The starting design is a 63-residue minibinder against the hydrogenase maturation factor HypA from Psychromonas ingrahamii.

Target sequence: MHELSIAESIIELLEEHAVTHKFKKVTKIILEIGVLAGIEKSALFFCFDVAAQNSLAEGAELLIEDKLAQGVCQNCHLQVTTTGWYEPCPYCGQLLINITEGEQMKIKSLEVEN

Starting binder sequence: QQNKKERIDVGKVFDVRQGDYKPKTSEARKILLGRMVLKKAYDQGTLEQAIVIIASVIDFLNQ

Structure prediction before any mutation:
């Protein structure tokens, strides 16, 4: 479980971006989280609220957008969308999907104030 | 004058398997932040959430 480390890393990144983009306050953070990233959202919200105290992101709204996983079936070679590690290919029925996307988190965008 | 709100596209990706989530937090801040998170979990009294939060604090302190 890495939610506190993730929350702290988000704060560090926001502080770096504030220097380069010359803003002083973050009011909203939009995250895109892959369904296979293994992140507990409620724990992330909890840890972020604490990590953001006395930072430029204190009181910021944290929004999470889920991203479905992508893979390639090793039998029929088609790209498929999936929500789990062990799902059959929707075209051929074989359990041969190689996951290619869905294990990452992305900071998509911010709303800021100067 | 009031500051205008502005949207900034970031696009920074964290790959959990590559350890991209490892902050450069000082030892003093690690301890303080861990204590603050644990205190909040204790005060709110939610057992299921507390287990996940405690595990996350342990991983954070061990980095």
């Amino acid at each position: 479980m890495h939610e506190l480390s993730i929350a702290e890393s988000i704060i560090e990144l926001l502080e770096e971006h504030a220097v380069t983009h010359k803003f002083k306050k973050v009011t909203k953070i939009i995250l895109e989280i892959g369904v296979l990233a293994g992140i507990e959202k409620s724990a992330l919200f909890f840890c972020f609220d604490v990590a953001a105290q006395n930072s430029l992101a204190e009181g910021a709204e944290l929004l999470i957008e889920d991203k479905l996983a992508q893979g390639v079936c090793q039998n029929c070679h088609l790209q498929v969308t999936t929500t789990g590690w062990y799902e059959p290919c929707p075209y051929c029925g074989q359990l041969l999907i190689n996951i290619t996307e869905g294990e990452q988190m992305k900071i998509k965008s911010l709303e800021v104030e100067n | 004058q009031q500051n205008k709100k502005e949207r900034i596209d970031v696009g920074k990706v964290f790959d959990v398997r590559q350890g991209d989530y490892k902050p450069k937090t000082s030892e003093a801040r690690k301890i303080l932040l861990g204590r603050m998170v644990l205190k909040k979990a204790y005060d709110q009294g939610t057992l299921e959430q507390a287990i996940v939060i405690i595990a996350s604090v342990i991983d954070f302190l061990n980095q």

The binder's two strands run along target residues 104–113, pairing backbone to backbone, while its I8, V10 and F14 rest against neighbouring side chains. A loop carrying Y21 to T25 follows the target's first helix. The binder's two helices cover a hydrophobic patch formed by target L4, F46 and V50, bordered by salt bridges from binder R29 to target E8 and from binder K40 to target D49.

All structures and effects here are computed rather than measured, with each outcome drawn from comparing the scores of predicted interfaces.

## Mutant 1: R29V, K40M, F60S

Together, R29V, K40M and F60S are predicted to be strongly deleterious. The mutant cannot be placed reliably on the target, so only the old contacts offer clues. The changes remove the charges that paired with target E8 and D49, and the ring that lay against L4, S5 and E8. Any of these losses could matter. The starting design is kept.

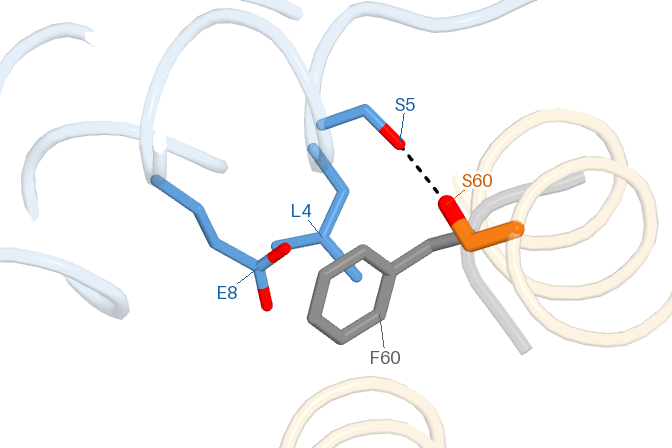
F60S beside target L4, S5 and E8, with the old side chain in gray, the new one in orange and target residues in blue. Only one of the repeated predictions is pictured each time, with dashes for its possible hydrogen bonds; the text goes by what most predictions agree on, which may be fewer bonds.

## Mutant 2: L33M, D59M

The mutant with L33M and D59M ranks worse than the start and is dropped. Binder L33 touched target L4, V50 and A51, whereas methionine meets E8 and A51. M59 leans on target H2 but gives up the aspartate's hydrogen bond to the M1 backbone. Poorer coverage of either the hydrophobic patch or the target's N-terminus may be responsible.

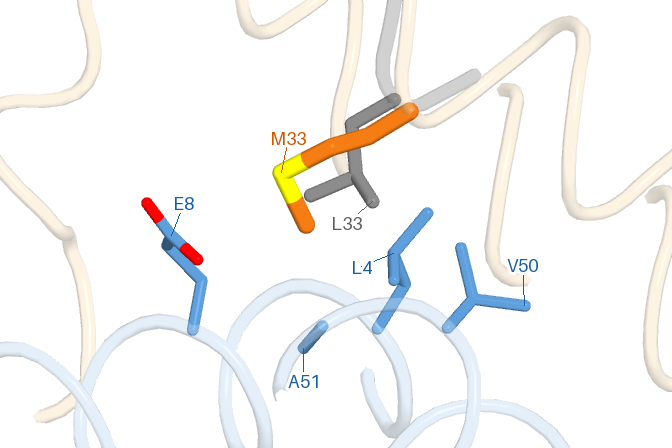
L33M with target L4, E8, V50 and A51.

## Mutant 3: V16I, A41V

The pair V16I and A41V is expected to enhance affinity. Binder V16 only grazed target A37 and E103; the longer isoleucine reaches I6, I39 and E103, and its backbone hydrogen-bonds to that of E103. V41 meets target F46, as alanine did. Both changes add nonpolar bulk and plausibly fill spare room, though their shares cannot be separated. This becomes the best design so far.

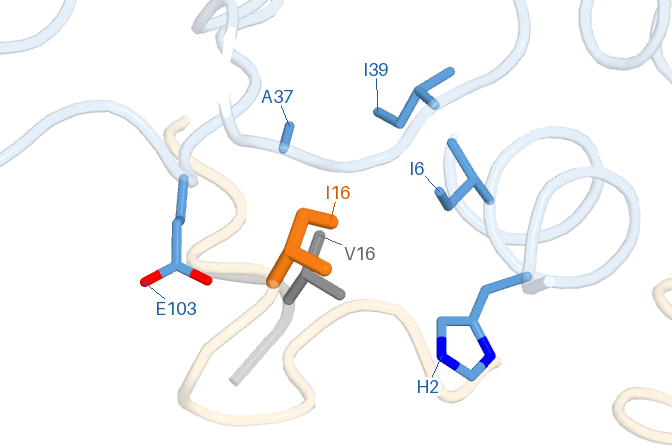
V16I among target H2, I6, A37, I39 and E103.

## Mutant 4: Y21T, V41A

Combining Y21T with the reversion V41A scores below the best design so far. The tyrosine lay against target H2 and I6 and made hydrogen bonds to H2 and, through its backbone, S9. Threonine retains only the I6 contact, and binder I16 loses hold of target E103. A41 still touches target F46. Losing the ring is a likely cost, but the reversion may contribute.

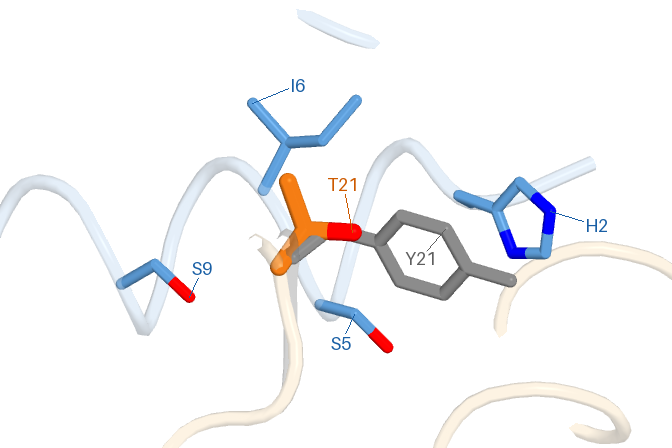
Y21T with target H2, S5, I6 and S9.

## Mutant 5: S56N, V57I

S56N with V57I is predicted to be neutral. Asparagine preserves the serine's hydrogen bonds to the backbone of target E3 and L4 and adds a bond to E3. Meanwhile I57 scarcely reaches target L4, and binder V52 parts from target E40 and A43. Gains and losses may cancel, and neither change is kept.

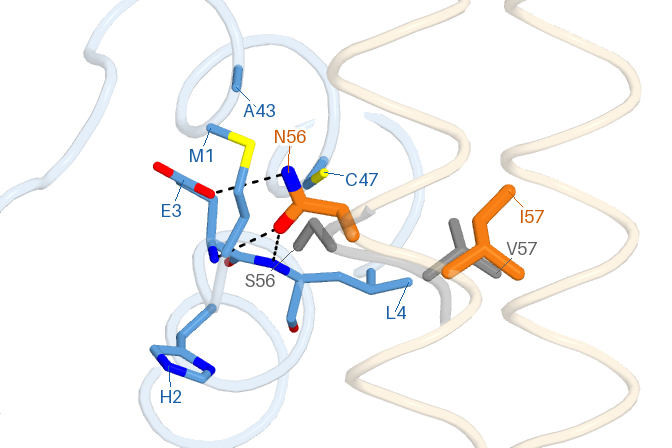
S56N and V57I near target M1, H2, E3, L4, A43 and C47.

## Mutant 6: I8R, Q49E

With I8R and Q49E, the design ranks about level and is not adopted. Arginine gives up nonpolar contact with target H21 and F23, but bonds to the H21 backbone, still touches V112 and maintains strand pairing with L110. E49 loses the hydrogen bond that Q49 makes to target S42 in the best design so far, which suggests that this bond is dispensable.

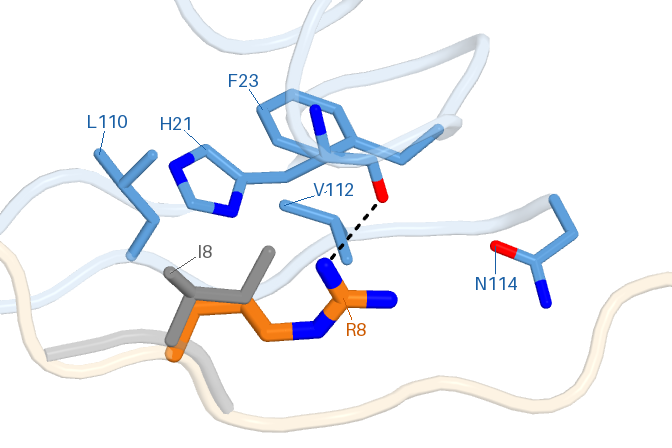
I8R with target H21, F23, L110, V112 and N114.

## Mutant 7: K12M, K24Y, Q49S

The combination of K12M, K24Y and Q49S is far inferior by the score. M12 reproduces the lysine's contacts with target L13 and I107. Y24 moves onto target E8 and forfeits the backbone hydrogen bond to E12, while binder D15 and I16 disengage from target Q104 and E103. S49 drops the bond to target S42, a loss tolerated in mutant 6. Suspicion therefore falls on K24Y, though it is not tested alone.

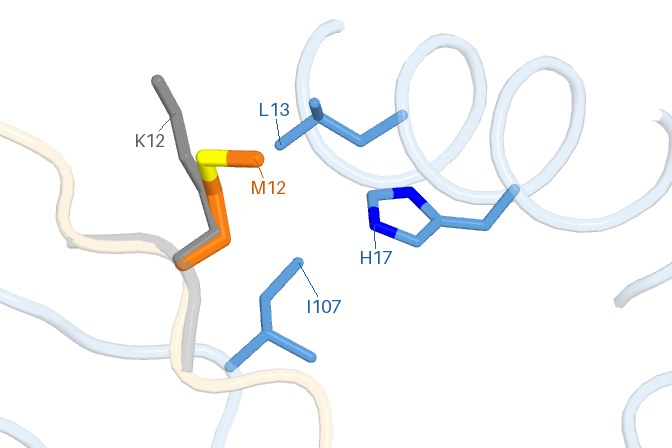
K12M beside target L13, H17 and I107.

## Mutant 8: Y21F, M36K, Q63E

Y21F, M36K and Q63E leave the score essentially unchanged and are not carried forward. Phenylalanine lacks the hydroxyl to bond with target H2, yet covers H2, S5 and I6 and keeps the backbone bond to S9. Set against Y21T, this suggests that the ring matters more than its hydroxyl. K36 holds target V50 but not Q53, and E63 lets go of target S5.

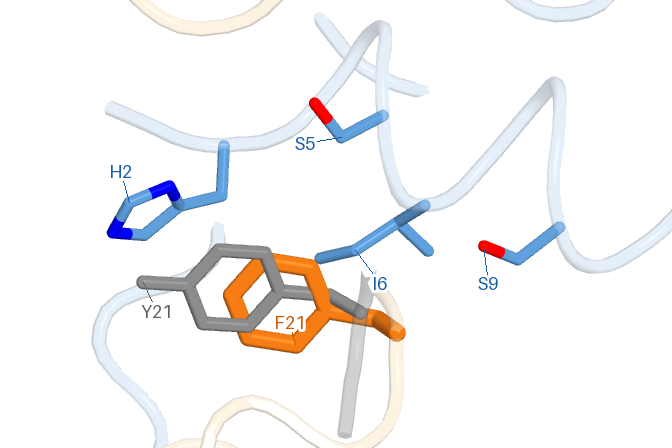
Y21F with target H2, S5, I6 and S9.

## Mutant 9: K22R, P23D, K40Q

The changes K22R, P23D and K40Q are expected to reduce affinity. R22 gains salt bridges to target E12 and E16, but D23 abandons the proline's place on S5, E8 and S9, perhaps repelled by the acidic helix. Binder K24 and T25 lose hydrogen bonds to that helix as well. Q40 still lies on target F46 and V50, without the salt bridge to D49. The new ion pairs apparently cannot offset these losses.

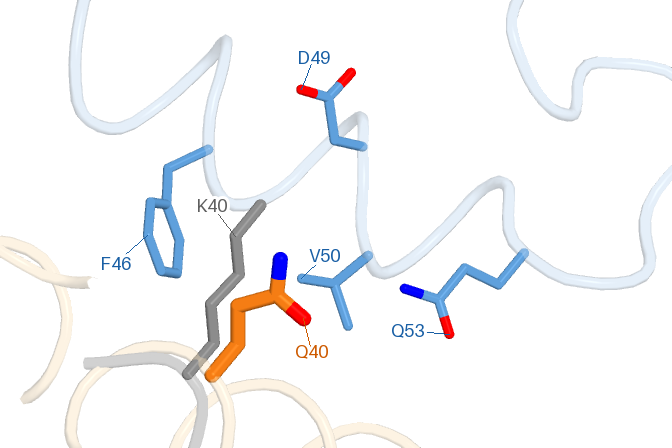
K40Q with target F46, D49, V50 and Q53.

## Mutant 10: K24E, A55E

Introducing K24E and A55E is predicted to be neutral, and neither is retained. E24 keeps the hydrogen bond to target E12 despite the reversed charge, presumably because the bond comes from the binder's backbone. E55 touches target M1, just as alanine did.

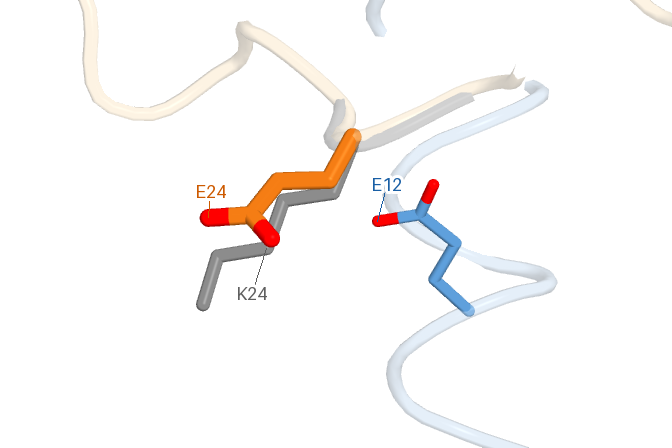
K24E beside target E12.

## Mutant 11: P23G, A55P

The mutant carrying P23G and A55P scores on a par with the best design so far, which stays in place. Glycine only brushes target S9 and E12, and P55 remains on target M1. Binder I16 also loses its hold on target E103. Neither that link nor the proline ring at 23 seems essential, so their loss alone is unlikely to explain the earlier setbacks.

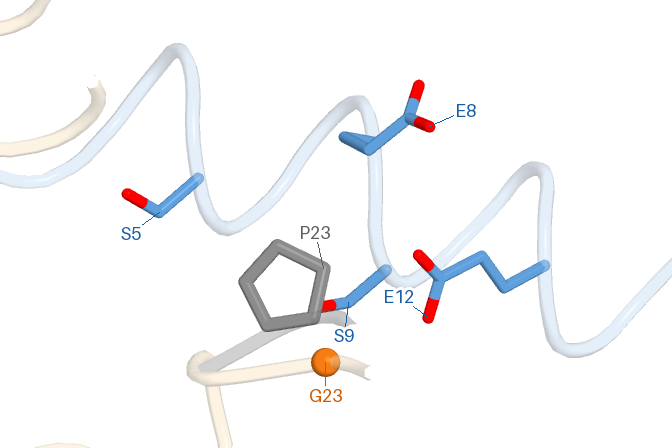
P23G with target S5, E8, S9 and E12.

## Mutant 12: N3D, K40R

N3D with K40R ranks about the same and is set aside. Binder position 3 goes from marginal contact with target N114 to no lasting contact. Arginine does what lysine did at 40: its long chain lies over target F46 and V50, and its positive tip pairs with D49.

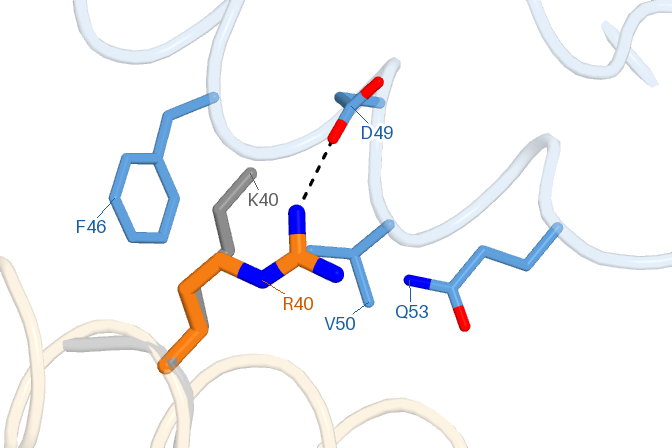
K40R with target F46, D49, V50 and Q53.

## Mutant 13: K12V, F14W, K40R

Together, K12V, F14W and K40R are predicted to be beneficial. Tryptophan keeps the phenylalanine's contacts with target S9, L13, M105 and I107 and extends to I10. V12 and R40 preserve their predecessors' contacts, while binder I16 shifts its side chain from target I6 and E103 to M105.

A larger ring probably fills the space between the target's helix and strand more fully. K40R appeared neutral in mutant 12, but a contribution from valine, which favors strands, cannot be excluded. All three changes join V16I and A41V in the best design so far.

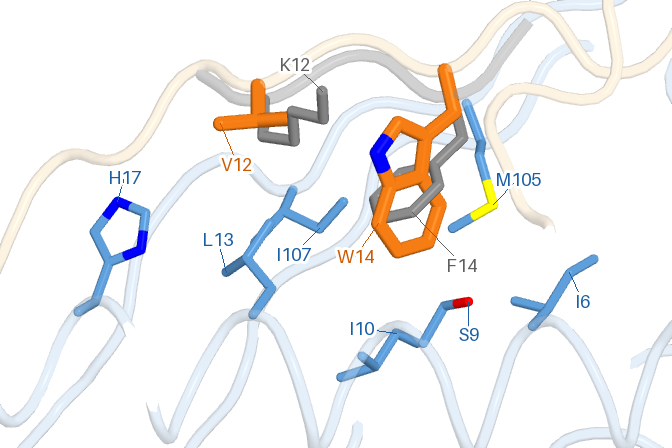
F14W and K12V among target I6, S9, I10, L13, H17, M105 and I107.

## Mutant 14: E6Y, Y21F, R29F

Adding E6Y, Y21F and R29F gives a design that is inferior by the score. Y6 keeps its strand pairing and gains contacts with target V112 and N114, and F21 sits as it did in the neutral mutant 8. F29 hardly reaches target E8 and can replace neither the arginine's salt bridge to it nor its hydrogen bond to the A51 backbone. R29F is thus the likeliest cause.

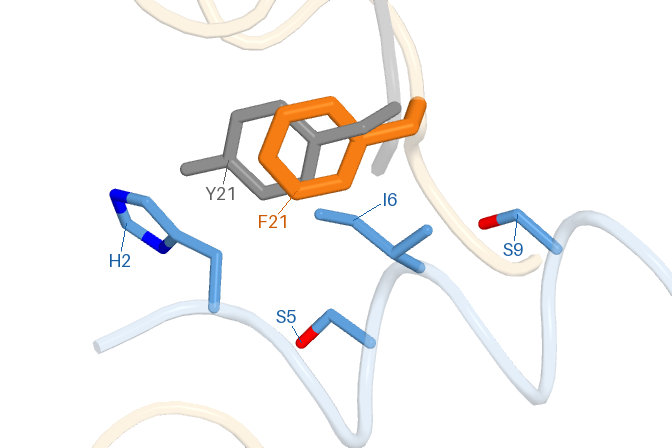
Y21F beside target H2, S5, I6 and S9.

## Mutant 15: T25Y, V57F, Q63Y

With T25Y, V57F and Q63Y, the mutant scores far below the best design so far. Y25 keeps its backbone bond to target E12 but loses the threonine's side-chain hydrogen bonds to E8 and E12. F57, though larger than valine, makes scant contact with target L4, and binder L33 leaves target V50, hinting that the ring disturbs the binder's helices. Y63 finds no stable partner. Either the loop or the helices could account for the drop.

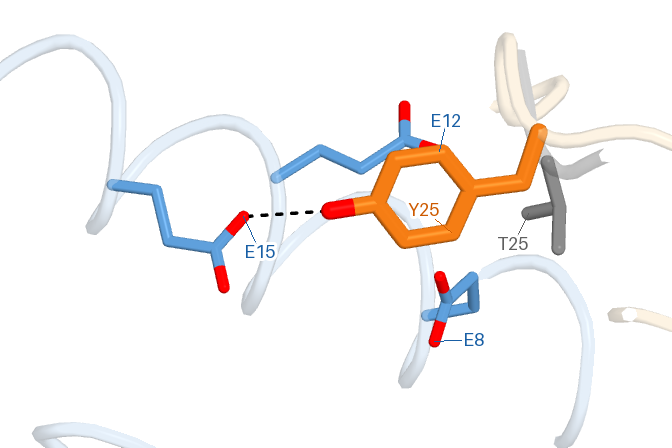
T25Y with target E8, E12 and E15.

## Mutant 16: N3S, R40Y

N3S and R40Y are expected to reduce affinity sharply, and both are discarded. No reliable model of the complex emerges, so the new contacts are unknown. Binder N3 was peripheral and tolerated aspartate, which points to R40Y. Tyrosine cannot form the salt bridge with target D49, and its rigid ring may fit poorly over F46 and V50.

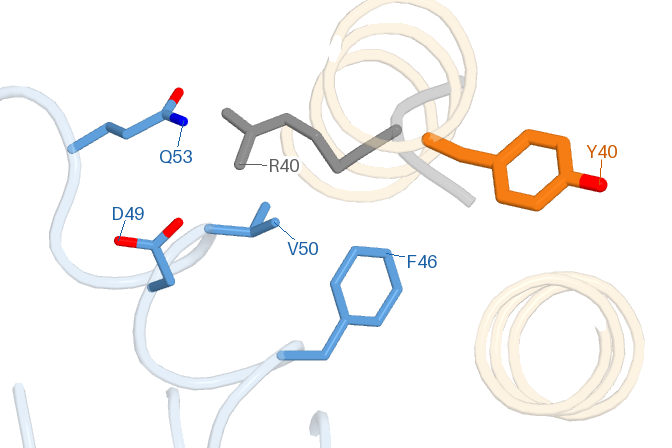
R40Y with target F46, D49, V50 and Q53.

## The resulting design

The best design overall is mutant 13, which carries K12V, F14W, V16I, K40R and A41V. It ranks better than the start, and its interface is predicted with confidence.

Final binder sequence: QQNKKERIDVGVVWDIRQGDYKPKTSEARKILLGRMVLKRVYDQGTLEQAIVIIASVIDFLNQ

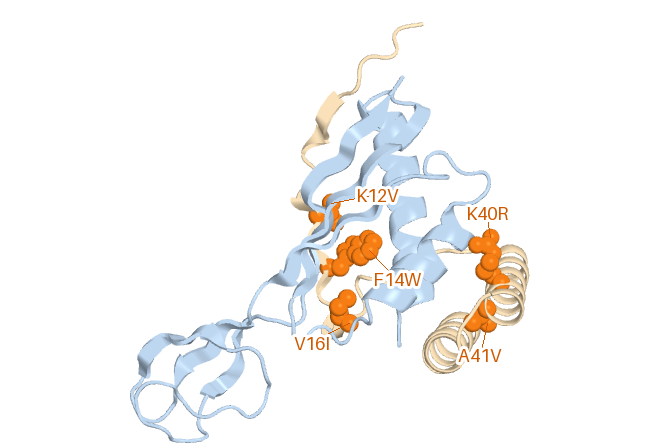
The whole final complex, with the target in pale blue, the binder in pale orange and the side chains that differ from the start as orange spheres.

## What HypA asks of a binder

The predictions favor a binder that pairs its backbone with the target's C-terminal strand and fills the adjoining nonpolar space, with tryptophan at 14 and isoleucine at 16. Along the target's first helix, they favor an aromatic ring at binder position 21, a backbone hydrogen bond from 24 and a small hydroxyl side chain at 25. Over target L4, F46 and V50, they favor aliphatic residues at 33, 37, 41, 53 and 57, with binder F60 alongside. Long, positive side chains at 29 and 40 border this patch, pairing with target E8 and D49.

Binder positions 8, 36 and 55 appear more permissive. The changes to avoid are loss of charge at 29 or 40, a small residue at 21 or 60, aspartate at 23, and bulky rings at 24, 25 or 57. Each of these is an inference from changes made in combination.